# Fitting a minibinder to prophage protein gp16

The starting design is a helical minibinder of 63 residues that lays its second and third helices against Mu-like prophage protein gp16 from Rhodobacterales. All structures and binding outcomes here are computed, and none has been measured.

Target sequence: MSISNKQIALIHVAKSKLGLTEAEFRSGLVDLCGVTSVTELDQDGFTALMGLFEYLGFKPLTAKGPDYGAREGMASFAQLELIRTIWKEWSGADVEDGLSVWLERYFGMSSLRFVTAHDARKVITALKKMKARDKAA

Starting binder: MSREALEAVLRLEEKYRPYLNPMAPVMFKLAKKGNFTLAIRIAEQAKGRQKRIMEETLREALG

Backbone model:
């Protein structure tokens, strides 16, 4: 199944953000994906190419985890996404299970689903402090 | 790409594959096709010992 126009556009955004030359980009299509044009990519080729781009530093604007909806007094989706982003930057891992273990150990919360809006600010502050301390150490 | 470069890549891949990050197979795939430009970009993003091994592998293959 060929990729959508939205997926094609994302590939070109990634090429631009990463500063890939046309030669580097085309060689990636050929040598990694086995095609000569982005329009020839299938979903597996798209996944492989975007995996390379993300490794090289491209950060897509897609949501990183679930939206639990609007719930009075609870962390907003934006707060949850910020927590997920800082966790990934600090831990180097994409595994949300590690975040849940950390939340339980240091804040007594079993998952992000149970974080209040107030506690989210505390969690964000703690993560930023740990990230800054590991960088300085 | 020369036969000597390909043989070096294959030897070093076999030796180091268990110790490298999940992008190492992609780096080696690109290197086997002579795409050292992208292979070098992959090595440059690695850290510590993995970076040293990846960069040394590519250096040996290039001669």
């Amino acid at each position: 199944m060929s990729i959508s126009n939205k997926q094609i556009a994302l590939i070109h955004v990634a090429k631009s953000k990463l500063g890939l030359t046309e030669a580097e980009f085309r060689s990636g299509l050929v040598d990694l994906c086995g095609v000569t044009s982005v329009t020839e990519l299938d979903q597996d080729g798209f996944t492989a190419l975007m995996g390379l781009f993300e490794y090289l530093g491209f950060k897509p604007l897609t949501a990183k985890g679930p939206d639990y909806g609007a719930r009075e007094g609870m962390a907003s989706f934006a707060q949850l996404e910020l927590i997920r982003t800082i966790w990934k930057e600090w831990s180097g891992a994409d595994v949300e299970d590690g975040l849940s273990v950390w939340l339980e150990r240091y804040f007594g919360m079993s998952s992000l689903r149970f974080v209040t809006a107030h506690d989210a600010r505390k969690v964000i502050t703690a993560l930023k402090k740990m990230k800054a301390r590991d960088k300085a150490a | 790409m020369s036969r000597e470069a390909l043989e070096a890549v294959l030897r070093l891949e076999e030796k180091y594959r268990p110790y490298l990050n999940p992008m190492a197979p992609v780096m080696f795939k690109l290197a086997k096709k002579g795409n050292f430009t992208l292979a070098i970009r992959i090595a440059e993003q690695a850290k510590g010992r993995q970076k040293r091994i990846m960069e040394e592998t590519l250096r040996e293959a290039l001669g």

From binder helix 2, K29 meets target L32, while L30 and K33 rest against target D31. The binder's loop residue N35 hydrogen-bonds to target S27 and D31, and R41 on helix 3 forms a salt bridge with target E24. Binder M23, I42 and Q45 cover a hydrophobic patch made of target L52, Y55 and L56.

## The rim of the hydrophobic patch

What does V26T+Q45N+A61V do to the binder? Predicted affinity falls. On helix 2, T26 grazes target L32 as valine did. On helix 3, the shorter N45 still lies against target Y55 and L56, while position 61 on helix 4 stays clear. These unchanged contacts leave the drop unexplained.

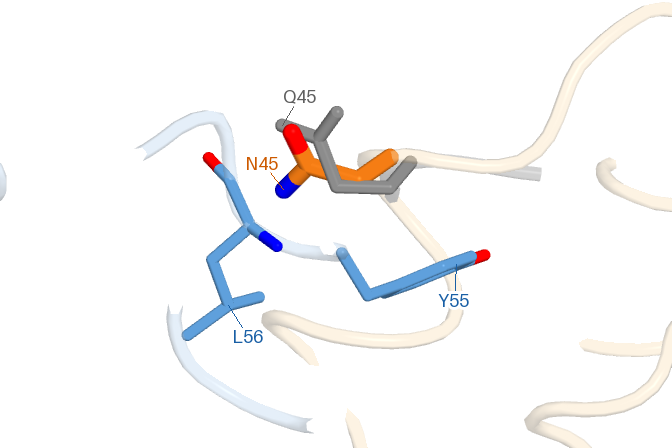
Q45N, with the old side chain in gray, the new one in orange and target Y55 and L56 in blue. In every panel, a dashed line is a polar contact in that particular model; the text goes by what most predictions agree on, which may be fewer bonds.

How does K33R+Q45N+K47D compare with the start? It comes out about level in the prediction, so the start remains the current lead. R33 adds a salt bridge to target D31, N45 keeps glutamine's packing, and loop position 47 has no lasting contact. An added charge pair need not bring a net gain.

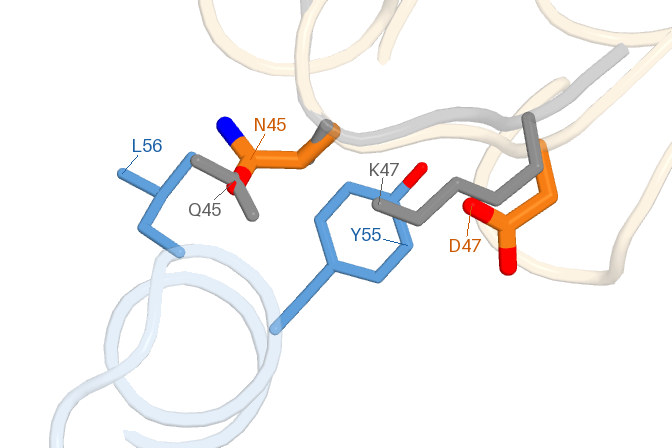
Q45N and K47D, with target Y55 and L56.

What about N21V+K29V+A46Y? This design is predicted to bind far worse and cannot be placed reliably on the target, so explanations must be inferred from the old contacts. Valine's side chain cannot replace K29's hydrogen bond to the backbone of target L32. Loop residues N21 and A46 both border target Y55, where an added tyrosine may cause crowding.

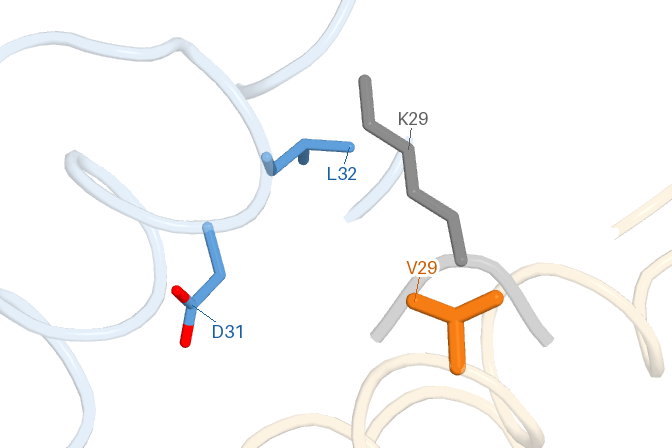
K29V laid onto the earlier pose, beside target D31 and L32.

## The polar contacts

Does N35K+L38M+Q45E help or hurt? Predicted affinity falls sharply, and no dependable binding arrangement emerges. Lysine might seem suited to acidic target D31, but it may be too long to reproduce N35's hydrogen bonds. The edits on helix 3, one of them putting a charge against the hydrophobic patch, could also contribute.

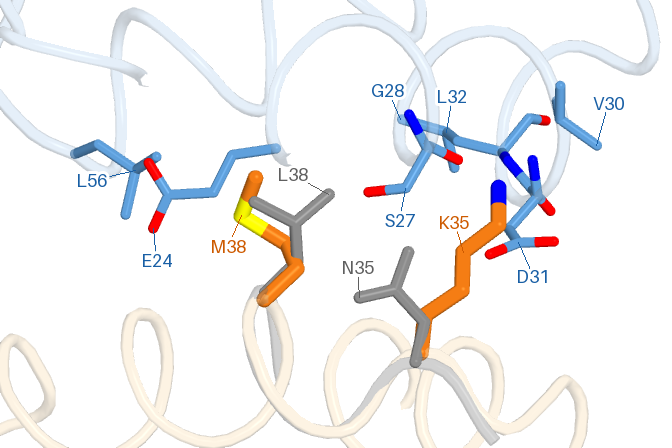
N35K and L38M laid onto the earlier pose, near target E24, S27, G28 and D31.

Where does K29M+Q45E land? It comes out behind in the prediction, with its placement uncertain. Methionine resembles lysine's greasy stem but lacks the amino group that can bond to the backbone of target L32. Glutamate keeps glutamine's shape, but its charge may be costly beside target Y55 and L56.

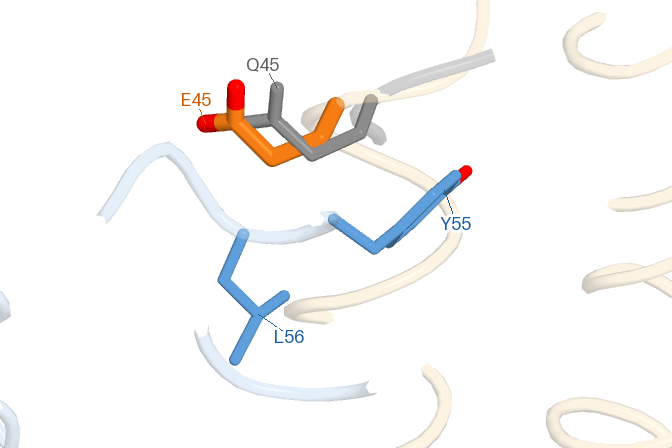
Q45E beside target Y55 and L56.

What happens with K29A+R41S? The pair is expected to reduce affinity greatly, and the binder finds no convincing position. Alanine probably falls short of target L32, while serine cannot replace R41's salt bridge to target E24 and is unlikely to reach target L20.

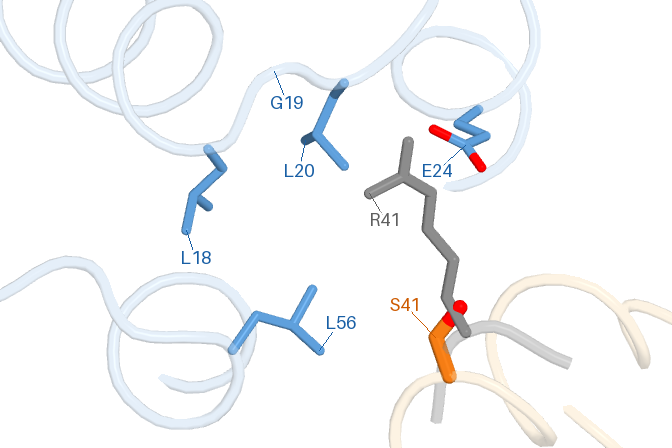
R41S with target L18, G19, L20, E24 and L56.

How does K33I+Q45N fare? It is predicted to bind much worse, with no trustworthy pose. Q45N also appeared in the design that finished level, so suspicion falls on K33I. Lysine and arginine offer target D31 a flexible, positive partner, whereas isoleucine is branched and nonpolar.

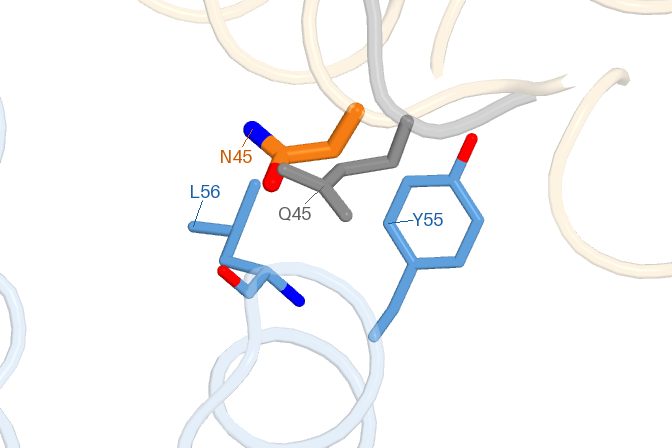
Q45N next to target Y55 and L56.

## The paired faces of helices 2 and 3

What follows from K29V+K33N+I42L? The design falls far behind in the prediction and has no settled placement. Binder I42 had packed against target L52 and Y55, a fit that even leucine's different branching might disturb. Two interface lysines disappear too, so the cause cannot be isolated.

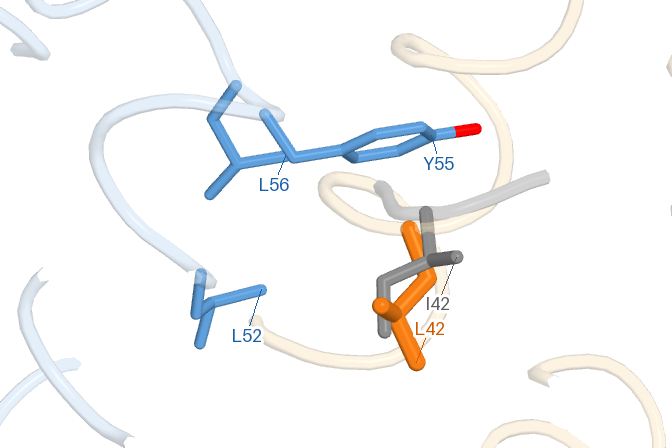
I42L laid onto the earlier pose, with target L52, Y55 and L56.

And K29Y+L30A+I42M? Predicted affinity falls steeply, leaving the pose unresolved. Alanine removes most of the side chain that L30 rested on target D31. Bulky tyrosine and flexible methionine may also fit poorly against target L32 and the hydrophobic patch, respectively.

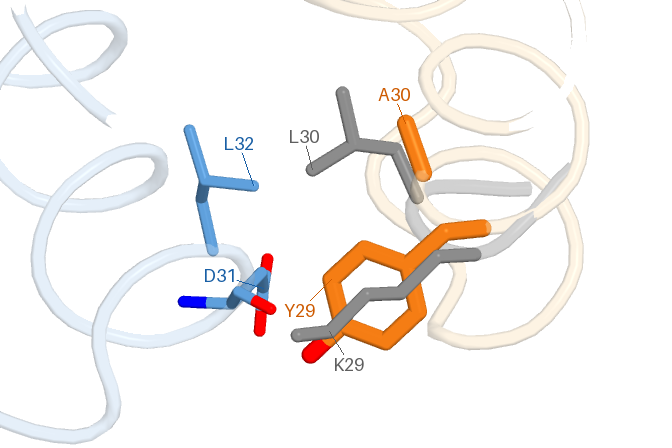
K29Y and L30A laid onto the earlier pose, facing target D31 and L32.

What is the effect of K29L+K33M+I42K? It is expected to reduce affinity substantially, and the new contacts cannot be read with confidence. Positive charge leaves the neighbourhood of target D31 and appears over target L52 and Y55, plausibly a mismatch at both sites.

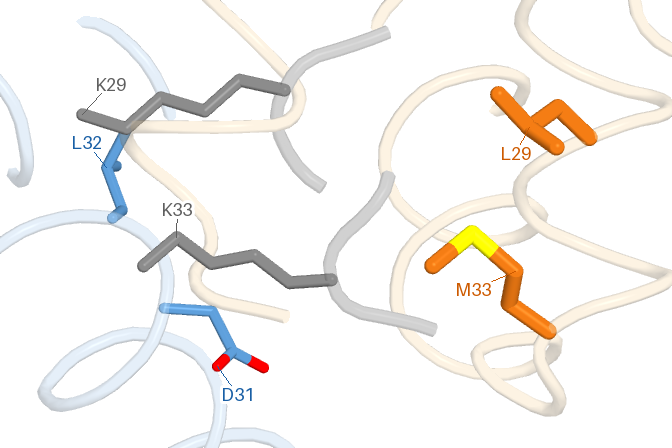
K33M and K29L laid onto the earlier pose, by target D31 and L32.

How does the binder respond to V26A+K29R+L30T? It is predicted to bind far worse, without a clear docking position. Arginine preserves the charge at 29, so that charge alone does not secure this face. Shrinking V26 and L30 may strip away useful nonpolar surface near target D31 and L32.

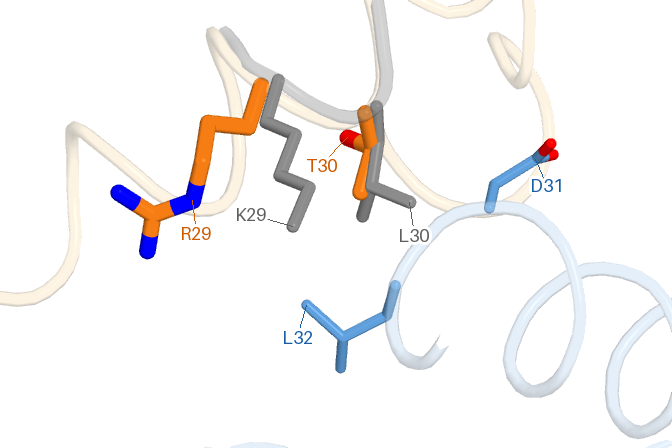
K29R and L30T laid onto the earlier pose, with target D31 and L32.

## Around helix 3 and the neighbouring loops

Which way does N21S+L38M+A46V move the prediction? The design comes out far behind, with no reliable pose. Binder N21 and L38 had only brushed the target, and A46 bonded to target Y55 through its backbone. Valine retains those backbone atoms, but its bulk may distort the loop.

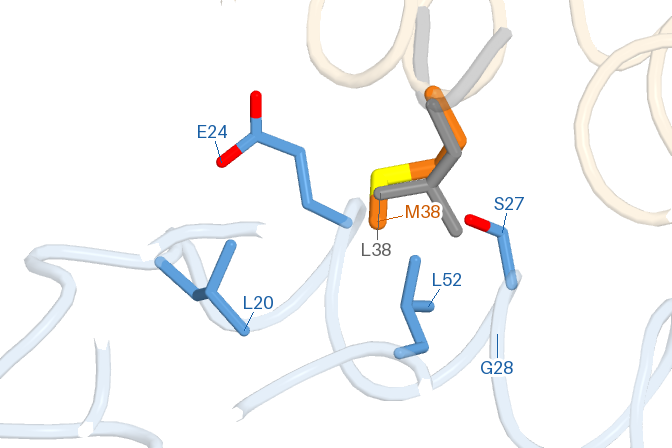
L38M laid onto the earlier pose, among target L20, E24, S27, G28 and L52.

What comes of L38T+A46K? Predicted affinity falls a long way, and the placement is again doubtful. Threonine is less favorable in helices than leucine and may unsettle the stretch facing target E24, S27 and G28. Lysine, like tyrosine and valine before it, may be too large for binder position 46.

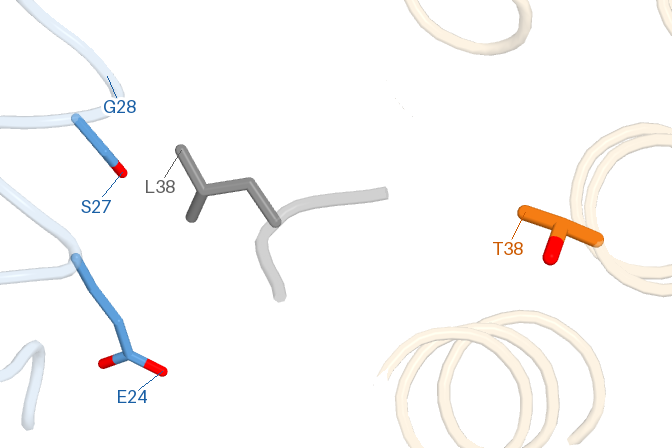
L38T laid onto the earlier pose, opposite target E24, S27 and G28.

How about M23I+I42T+Q45L? This design is predicted to bind much worse and yields no credible arrangement. All three positions covered the patch around target Y55. Threonine offers less nonpolar surface at 42, and the other edits reshape the rest of that cover, possibly spoiling the fit.

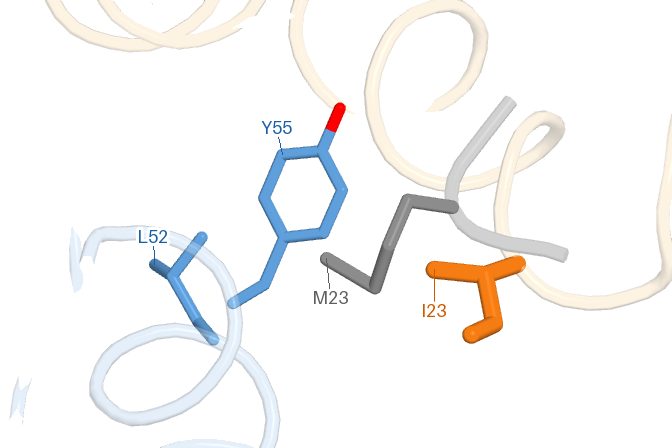
M23I laid onto the earlier pose, near target L52 and Y55.

What does P25K+Q45N bring? It comes out ahead in the prediction and becomes the current lead. N45 keeps its packing against target Y55 and L56 and adds a backbone hydrogen bond to Y55, while binder L30 now reaches target L32. Position 25 makes no steady contact, but replacing proline may help helix 2 settle. Since earlier designs with Q45N did not improve, P25K is a plausible contributor.

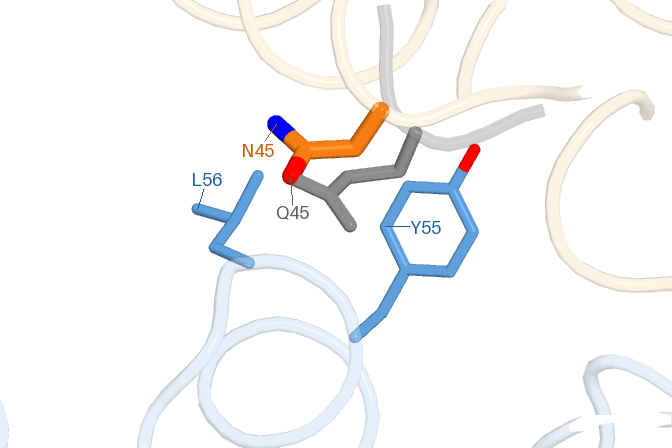
Q45N with target Y55 and L56, the old binder laid onto the new pose.

With those edits carried forward, how does L30E+N35D+R41L do? Predicted affinity falls far below that of the current lead, and the pose becomes uncertain. Two new negative charges would face target D31, and leucine cannot form a salt bridge with target E24. Repulsion and lost charge pairing are likely reasons.

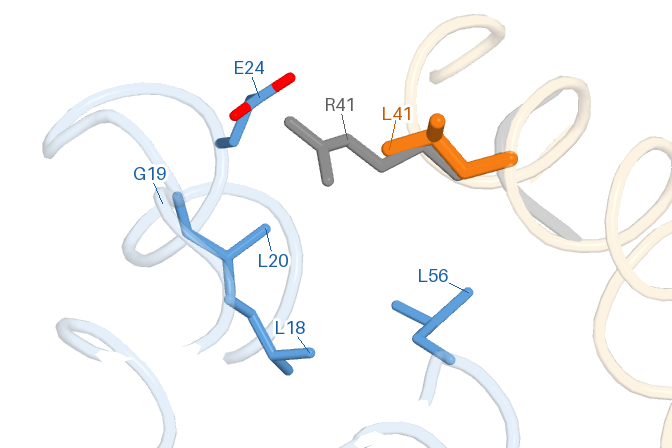
R41L laid onto the earlier pose, with target L18, G19, L20, E24 and L56.

## Helix 2 and the surfaces beyond the interface

What does V26T+M27F+K47P do to the current lead? The design is predicted to bind better, and all three edits are kept. T26 touches target Y55 as well as L32, while F27 and P47 have no steady target partner. Binder R41 gains a hydrogen bond to the backbone of target L18.

In exchange, binder M23 leaves target L52, binder L30 leaves target L32, and binder I42 loses its backbone bond to target Y55. V26T also belonged to a losing design, so the benefit may come from a shift in seating that depends on its companions.

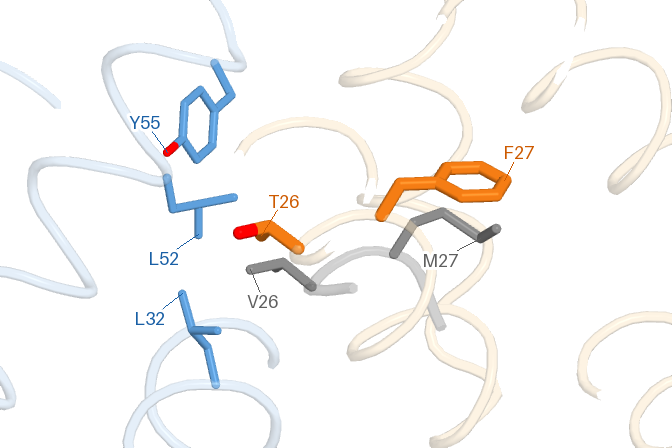
V26T and M27F, with target L32, L52 and Y55.

What changes with K15E+E44A+K51R? These edits are expected to enhance affinity, and they join the current lead. They sit on helices 1, 3 and 4, and none holds a target contact before or after. Elsewhere, binder P22 gains packing against target W87 and W90, and binder R49 against target A137. The effect seems indirect, perhaps through helix stability or charge distribution, and no single edit can take the credit.

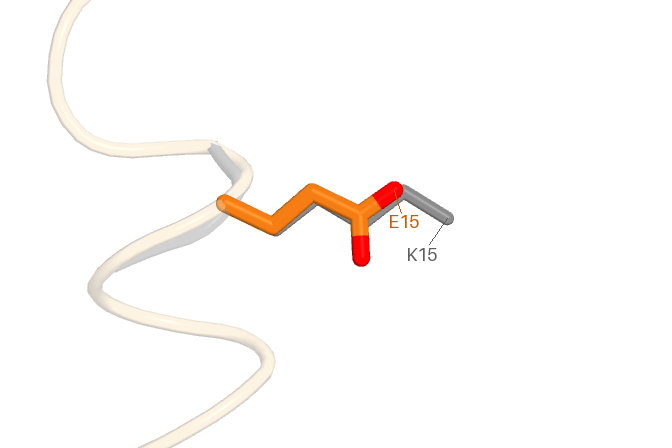
K15E, with the old binder laid onto the new pose and no target residue close enough to draw.

## What gp16 wants from a binder

The best design overall carries K15E+P25K+V26T+M27F+E44A+Q45N+K47P+K51R. It is predicted to bind far better than the start, with a confidently modelled interface.

Final binder: MSREALEAVLRLEEEYRPYLNPMAKTFFKLAKKGNFTLAIRIAANAPGRQRRIMEETLREALG

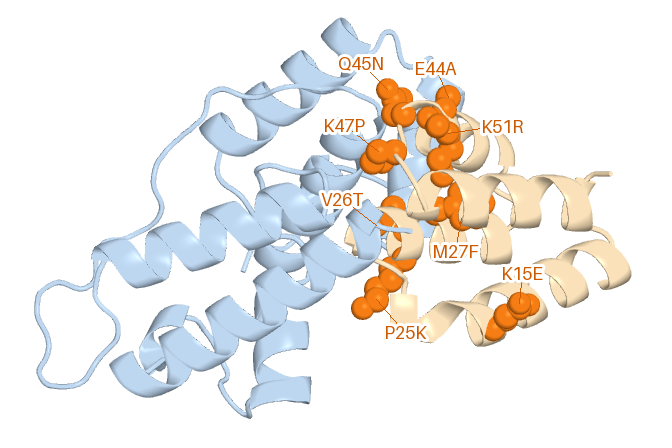
The whole final complex, with the target in pale blue, the binder in pale orange and the side chains that differ from the start as orange spheres.

Along target E24 to L32, the predictions favor keeping the binder's original chemistry. That means lysine at 29 to bond to the backbone, leucine at 30 for packing, a long positive side chain at 33, asparagine at 35 for hydrogen bonds and arginine at 41 for the salt bridge.

Over target L52, Y55 and L56, they favor nonpolar binder residues M23 and I42, bordered by the small polar T26 and N45, with L38 and A46 left intact. The final model also sets binder N21 and P22 against the region around target W90, and binder R49, Q50 and R52 against the target's C-terminal end.

The predictions argue against acids facing target D31, charges on the hydrophobic patch, larger residues at binder position 46, and replacing binder K29 or R41. Because edits always came in groups, each of these preferences is an inference. Every predicted gain preserved the central side chains and included edits at positions with no steady target contact.